The target is a CpXC domain-containing protein from Chloroflexota.

Target sequence: MPQTQIACPRCKQMISANVEQLFDVTADPQAKQRMLSGQSNFARCPHCGYQGRLATPVVYHDNANELLLTFFRPN

Starting minibinder sequence: SNKGLFVINIALPKDKDIEELSEEDKKLIKEFIELLLDLGENGKKLSNISDEFEEKIEKAYEKVAKVLKKNPKKFGDFLKSIKKFMDKIKKR

In silico complex, binder last:
């Protein structure tokens, strides 16, 4: 899983997180399980102890079955 | 032709509002989301969804809707988005 540097939402120090905005099951058959596991889009800050979900929108795309799901935060 | 593309836009509640729910209620929400992702595996288009799968997702929706209705300020947008999907299934 790709690691991205983000600012901790609480203390603003730079931390690594797995940020994944597109779950394309045609490109990666494990994308469904990865989305459901909750391992992606979660911040754990070793500096201040913050833990939480990133608010980034995500897209689940299954081209073979013509399904497109978007998950977003309205605020 | 891309006639069968099924687009669902889900408005997620805040993480803290989900975490305040009981473990049983969180499980109901997770199970419903799993069924949404299973749409591709159980049917390629709305017209191809089996009666068994439709009944399963409708039952899961009813349980989740009961939970979400208790606090419309926190969960109303989420409920509205999943109800819109269920209406599409009903009209197929």
């Amino acid at each position: 899983m790709p690691q991205t540097q983000i600012a901790c939402p609480r203390c603003k120090q730079m931390i690594s997180a797995n940020v994944e905005q597109l779950f394309d099951v045609t490109a990666d058959p494990q994308a469904k399980q990865r989305m459901l596991s909750g391992q992606s889009n979660f911040a754990r800050c070793p500096h201040c102890g913050y833990q939480g979900r990133l608010a980034t929108p995500v897209v689940y795309h299954d081209n073979a079955n013509e399904l497109l799901l978007t998950f977003f935060r309205p605020n | 032709s891309n006639k069968g593309l099924f687009v669902i836009n889900i408005a997620l509640p805040k993480d803290k509002d989900i975490e305040e729910l009981s473990e049983e209620d969180k499980k109901l929400i997770k199970e419903f989301i799993e069924l949404l992702l299973d749409l591709g595996e159980n049917g390629k288009k709305l017209s191809n969804i089996s009666d068994e799968f439709e009944e399963k997702i409708e039952k899961a929706y009813e349980k989740v809707a009961k939970v979400l209705k208790k606090n419309p300020k926190k969960f109303g947008d989420f409920l509205k988005s999943i109800k819109k999907f269920m209406d599409k299934i009903k009209k197929r």

All structures and binding effects here are model predictions, and experiments might show something different.

What happens with proline in place of Gly40, in the binder's second helix? Predicted affinity falls. The glycine's backbone hydrogen-bonds to the target's Asn65, whereas the proline design has no reliable bound arrangement. Proline adds bulk and restricts the backbone, and either could be awkward where the smallest residue sat.

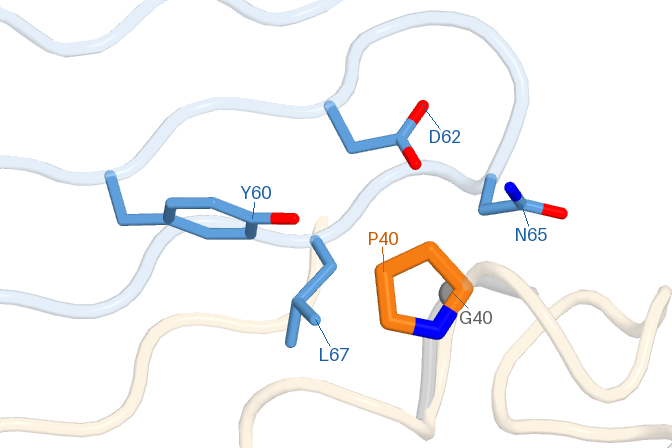
Proline in place of Gly40 near the target's Asp62 and Asn65, with the old residue gray, the new one orange and target residues blue. Dashes in these pictures mark polar contacts in a single prediction; the description keeps to bonds found in a majority of the models.

How does the binder fare with phenylalanine in place of Leu37, alanine in place of Leu39 and phenylalanine in place of Lys45? It is inferior to the starting design by the score. Leu37 lay against the target's Lys32, Leu36 and Tyr60, Leu39 against its Leu67, and Lys45 only grazed its Glu66. The variant cannot be placed with confidence. Reshaping two hydrophobic contacts may be responsible, but the three mutations cannot be judged separately.

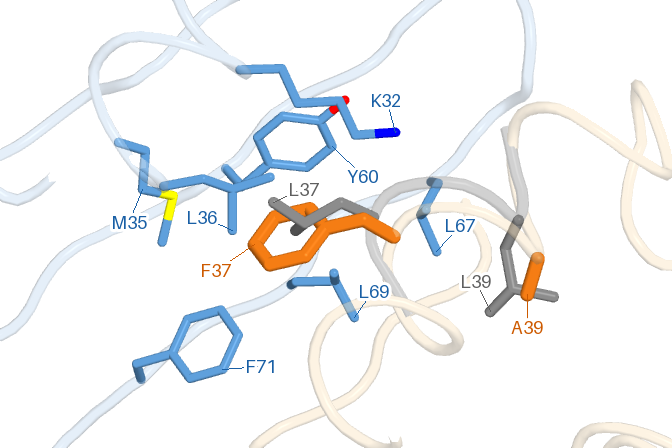
Phenylalanine in place of Leu37 and alanine in place of Leu39, with target residues including Leu36, Tyr60 and Leu67.

What about glutamine in place of the binder's Leu36, also in the second helix? This is expected to hurt. The leucine only brushes the target's Leu67 and Leu69, yet without it the docking becomes uncertain. A polar amide may suit these greasy surroundings poorly, or the leucine may support the binder's own fold.

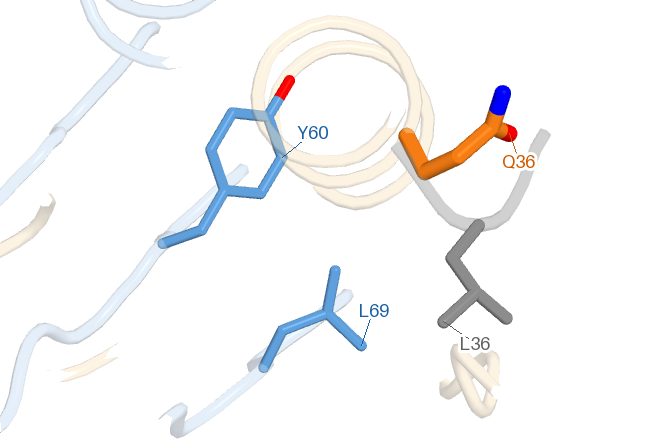
Glutamine in place of the binder's Leu36, laid onto the earlier design's pose beside the target's Tyr60 and Leu69.

Does serine in place of Lys14, in the loop after the binder's first strand, make a difference? Predicted affinity rises, and this design becomes the running best. The lysine had no consistent partner, and the serine just reaches the target's Arg73. Meanwhile the binder's Asp15 loses its hydrogen bond to the backbone of the target's Arg53. These contacts hardly explain the gain, though removing a positive charge near an arginine could ease repulsion.

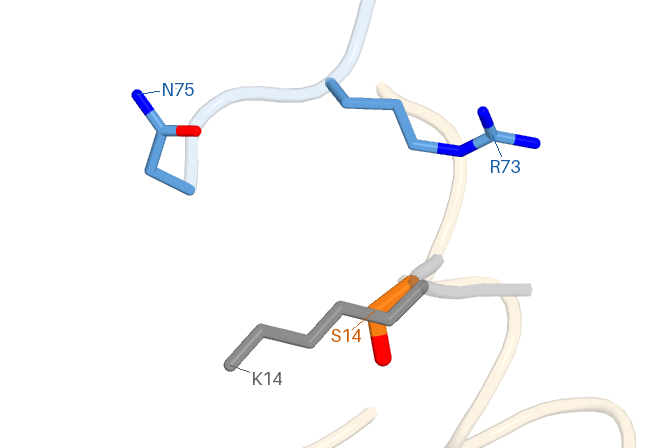
Serine in place of Lys14, with the target's Arg73 and Asn75.

With Ser14 carried forward, what comes of isoleucine in place of Leu5, leucine in place of Ile8 and phenylalanine in place of Leu37? Predicted affinity falls sharply, and no dependable complex emerges. Leu5 rested on the target's Glu66 and Leu67. Ile8 paired through its backbone with the target's Leu68 and Thr70 while touching Leu69, and Leu37 nestled among the target's Met35, Leu36, Tyr60 and Phe71. Phe37 now appears in two losing designs, which suggests a poor fit for the ring, but neither isolates it.

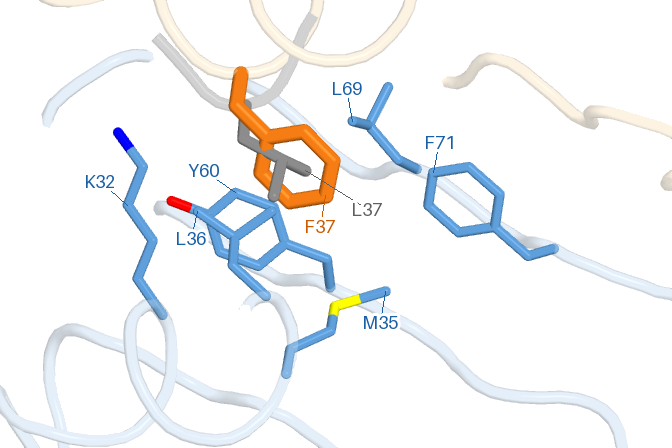
Phenylalanine in place of Leu37, with target residues including Met35, Leu36, Tyr60 and Phe71.

Where do glutamate in place of Asp15, glycine in place of Lys45 and lysine in place of Ser47 take the binder? The design is superior by the score, and all three stay in the new running best. Asp15, in the first helix, formed a salt bridge with the target's Arg73; the longer glutamate instead lies against Arg53 and hydrogen-bonds to its backbone. Loop residue Gly45 makes a backbone hydrogen bond with the target's Asn65, where the lysine had no steady contact. Position 47 has no stable partner before or after.

The binder's Lys44 also settles against the target's Asn65 and Glu66, and its Leu37 reaches the target's Lys32. Glycine's flexibility may let the loop come closer, although the credit belongs to the three mutations together.

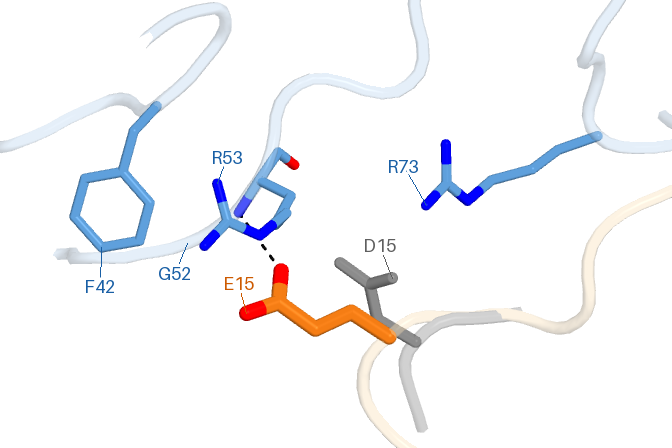
Glutamate in place of Asp15, with target residues including Arg53 and Arg73.

What does histidine in place of Gly40 do? It is expected to hurt a great deal. The ring meets the target's Val25 and Asp62, but the glycine's hydrogen bond to Asn65 disappears, along with the hold of the binder's Lys44 and Gly45 on that part of the target. Together with the proline result, this suggests that position 40 has little room for a side chain.

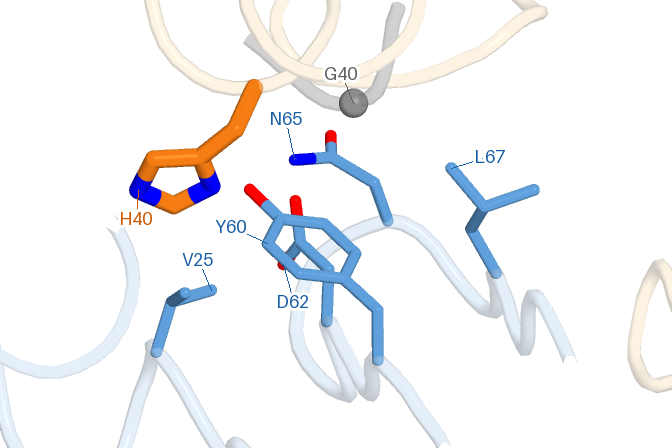
Histidine in place of Gly40, with target residues including Val25, Asp62 and Asn65.

How do glycine in place of Ala11, valine in place of Ile33 and proline in place of Leu37 compare with the running best? Predicted affinity falls. Ala11 sat against the target's Phe72 and Pro74, whereas glycine only skims Phe72. Val33 still meets the target's Phe71. Pro37 keeps the target's Lys32 and Tyr60 and picks up Leu69, but gives up Leu36 and Phe71. Thinner hydrophobic packing and a proline in a helix are both plausible causes.

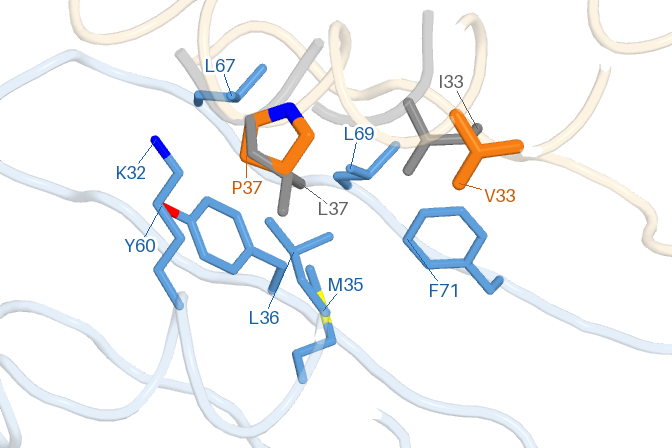
Proline in place of Leu37 and valine in place of Ile33, with target residues including Tyr60, Leu69 and Phe71.

What does isoleucine in place of Leu5 do on its own? Predicted affinity is about the same, so the leucine stays. Either side chain lies along the target's Glu66, Leu67 and Leu68, so this loop position seems indifferent to where the branch sits. That shifts suspicion for the earlier sharp fall toward Leu8 or Phe37.

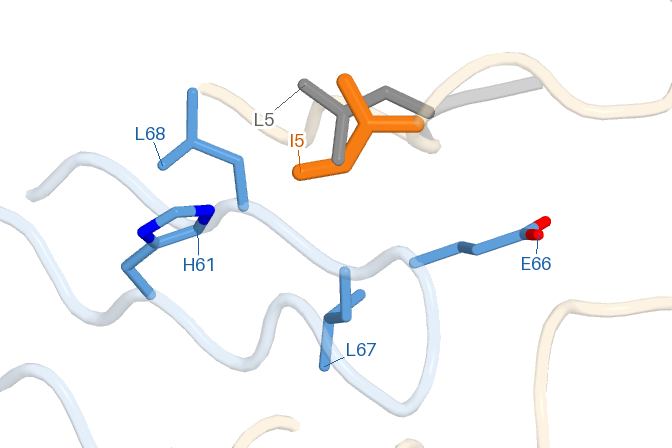
Isoleucine in place of Leu5, with target residues including Glu66, Leu67 and Leu68.

And aspartate in place of Leu37? The design is far inferior by the score. The leucine fitted among the target's Lys32, Leu36, Tyr60 and Phe71, and with aspartate the model finds no convincing way to seat the binder. Burying a charge in a largely nonpolar patch is costly, and the target's Lys32 apparently cannot compensate.

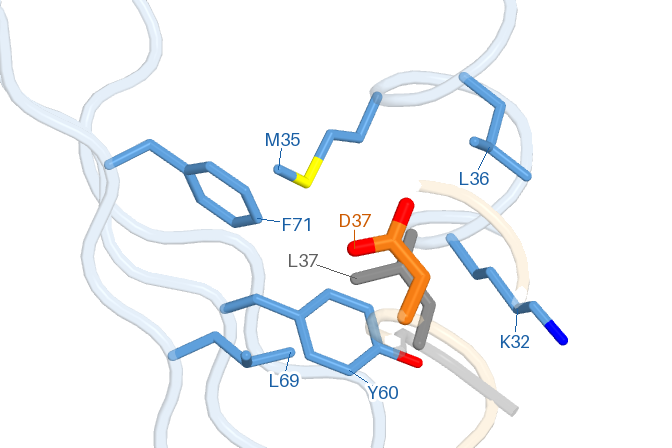
Aspartate in place of Leu37, laid onto the earlier design's pose among target residues including Lys32, Tyr60 and Phe71.

What follows from tyrosine in place of Phe6, arginine in place of Pro13 and isoleucine in place of the binder's Leu36? Predicted affinity drops steeply, and the binding mode is left unresolved. Phe6 paired through its backbone with the target's Glu66 and Leu68, Pro13's backbone hydrogen-bonded to Arg73, and the binder's Leu36 touched the target's Leu69. Arginine would bring positive charge near the target's Arg73 and loosen a loop that proline stiffens, but any of the three mutations could be at fault.

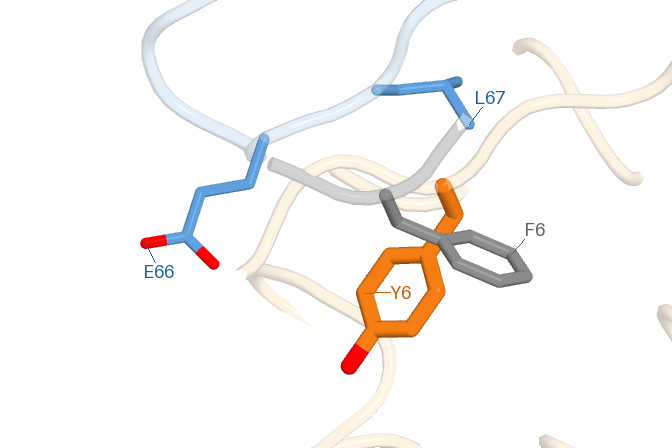
Tyrosine in place of Phe6, with the target's Glu66 and Leu67.

How does the second helix take tyrosine in place of Ile33? The design is level with the running best by the score and is not kept. The tyrosine retains the contact with the target's Phe71 and extends to its Met35 and Leu36. However, the binder's Leu36 leaves the target's Leu69, and its Leu37 leaves Lys32, so gains and losses may cancel.

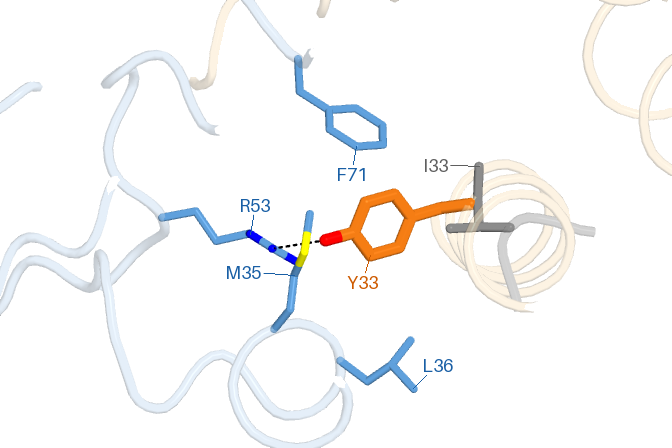
Tyrosine in place of Ile33, with target residues including Met35, Leu36 and Phe71.

Does leucine in place of Ile10, in the first strand, matter? Predicted affinity hardly moves, and the isoleucine remains. Both residues form backbone hydrogen bonds with the target's Thr70 and Phe72 and press against Phe71. The neighbors shift: the binder's Ile8, Asn9 and Leu12 gain packing, while Leu12 and Pro13 let go of the target's Arg73. The strand pairing survives, which may be why the exchange is neutral.

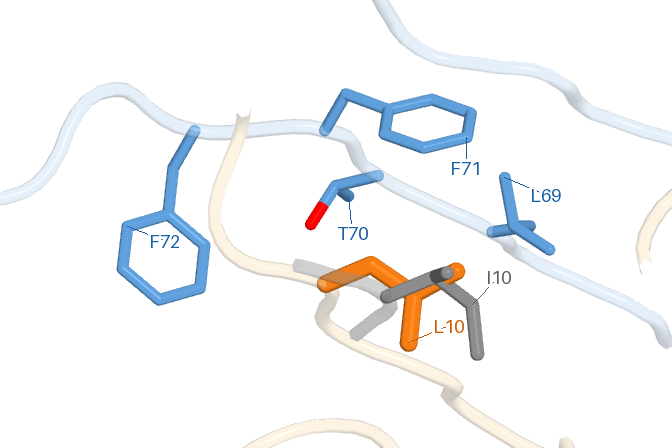
Leucine in place of Ile10, with the target's Leu69, Thr70, Phe71 and Phe72.

What is the effect of aspartate in place of Phe6, in the same strand? It is expected to help, and it joins the running best. Aspartate keeps the backbone hydrogen bonds to the target's Glu66 and Leu68, which were the phenylalanine's only steady contacts in the preceding best design. Nothing new forms, and the binder's Glu34, Leu36 and Leu37 each lose some packing, so the contacts do not account for the improvement. The ring, at least, appears dispensable.

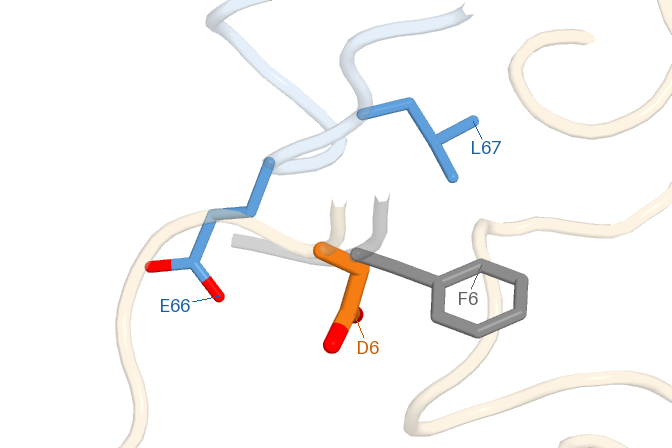
Aspartate in place of Phe6, with the target's Glu66 and Leu67.

What about phenylalanine in place of Ile10, leucine in place of Ile33 and aspartate in place of Glu34? Together they are expected to make little difference, and none is carried forward. Phe10 preserves the strand pairing and the contact with the target's Phe71. Leu33 draws back from that ring, while Asp34 sits more firmly on the target's Leu36. The binder's Leu36 gains Phe71 as its Leu37 loses it, so the packing seems redistributed without being improved.

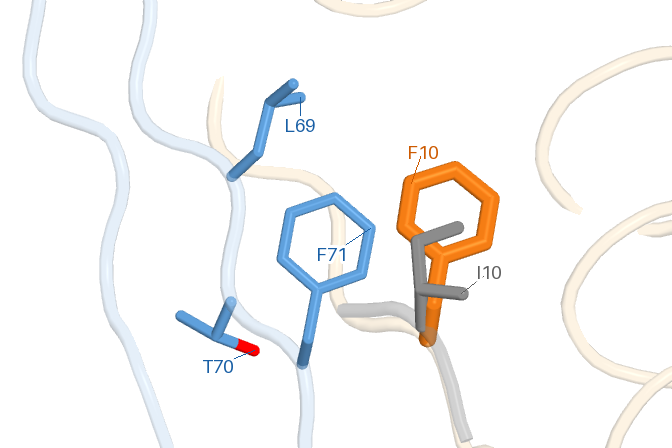
Phenylalanine in place of Ile10, with the target's Leu69, Thr70 and Phe71.

How does the binder respond to proline in place of Asp77, in its fourth helix? Predicted affinity rises, making this the running best. Both residues lie against the target's Pro74, and a nonpolar ring may suit that partner better than a carboxylate does. The binder's Glu34, Leu37 and Lys44 gain packing on the target's Leu36, Lys32 and Asn65, respectively. Backbone hydrogen bonds from Leu37 to the target's Tyr60 and from Gly40 to Asn65 are lost, so neither appears essential.

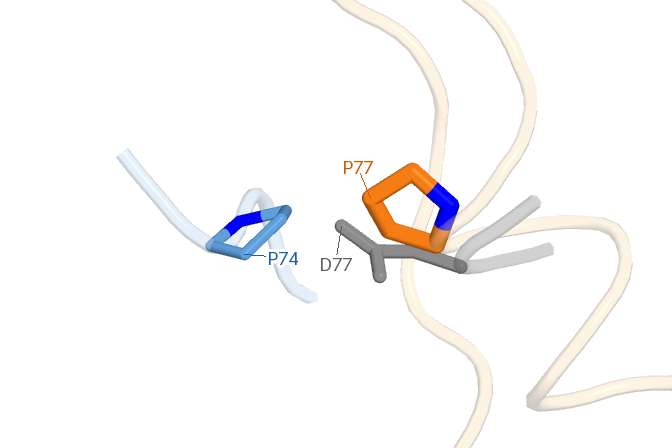
Proline in place of Asp77, with the target's Pro74.

This design is the best overall, far superior to the start by the score and with a confidently modelled interface. It carries Asp6, Ser14, Glu15, Gly45, Lys47 and Pro77.

Final sequence: SNKGLDVINIALPSEKDIEELSEEDKKLIKEFIELLLDLGENGKGLKNISDEFEEKIEKAYEKVAKVLKKNPKKFGPFLKSIKKFMDKIKKR

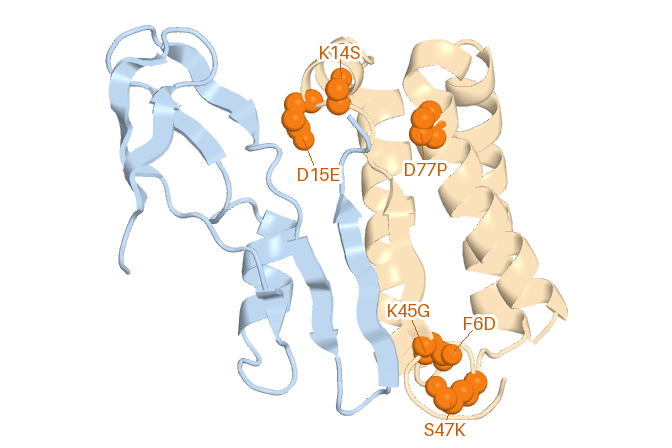
The whole final complex, with the target pale blue, the binder pale orange and side chains that differ from the start as orange spheres.

What, then, does this target want? The predictions favor a binder strand whose positions 6, 8, 10 and 12 pair by backbone hydrogen bonds with the target's Glu66, Leu68, Thr70 and Phe72. Position 6 does well with aspartate, while positions 5 and 10 accept more than one hydrophobic side chain. In the second helix, they favor leucine at 37 against the target's Met35, Leu36, Tyr60 and Phe71, leucine at 36 beside the target's Leu69, and isoleucine or tyrosine at 33.

Around that core, the favored design has serine at 14, glutamate at 15 facing the target's Arg53 and Arg73, and proline at 77 against Pro74. Gly45 bonds to the target's Asn65, and in the final model Lys44 and Lys47 both form salt bridges with Glu66, though positions 15, 45 and 47 were only improved as a group. The predictions argue against a bulky or rigid replacement for Gly40, a polar residue at the binder's position 36 and a negative charge at 37. Phenylalanine and proline at 37 are also suspect, although each was tested only alongside other mutations.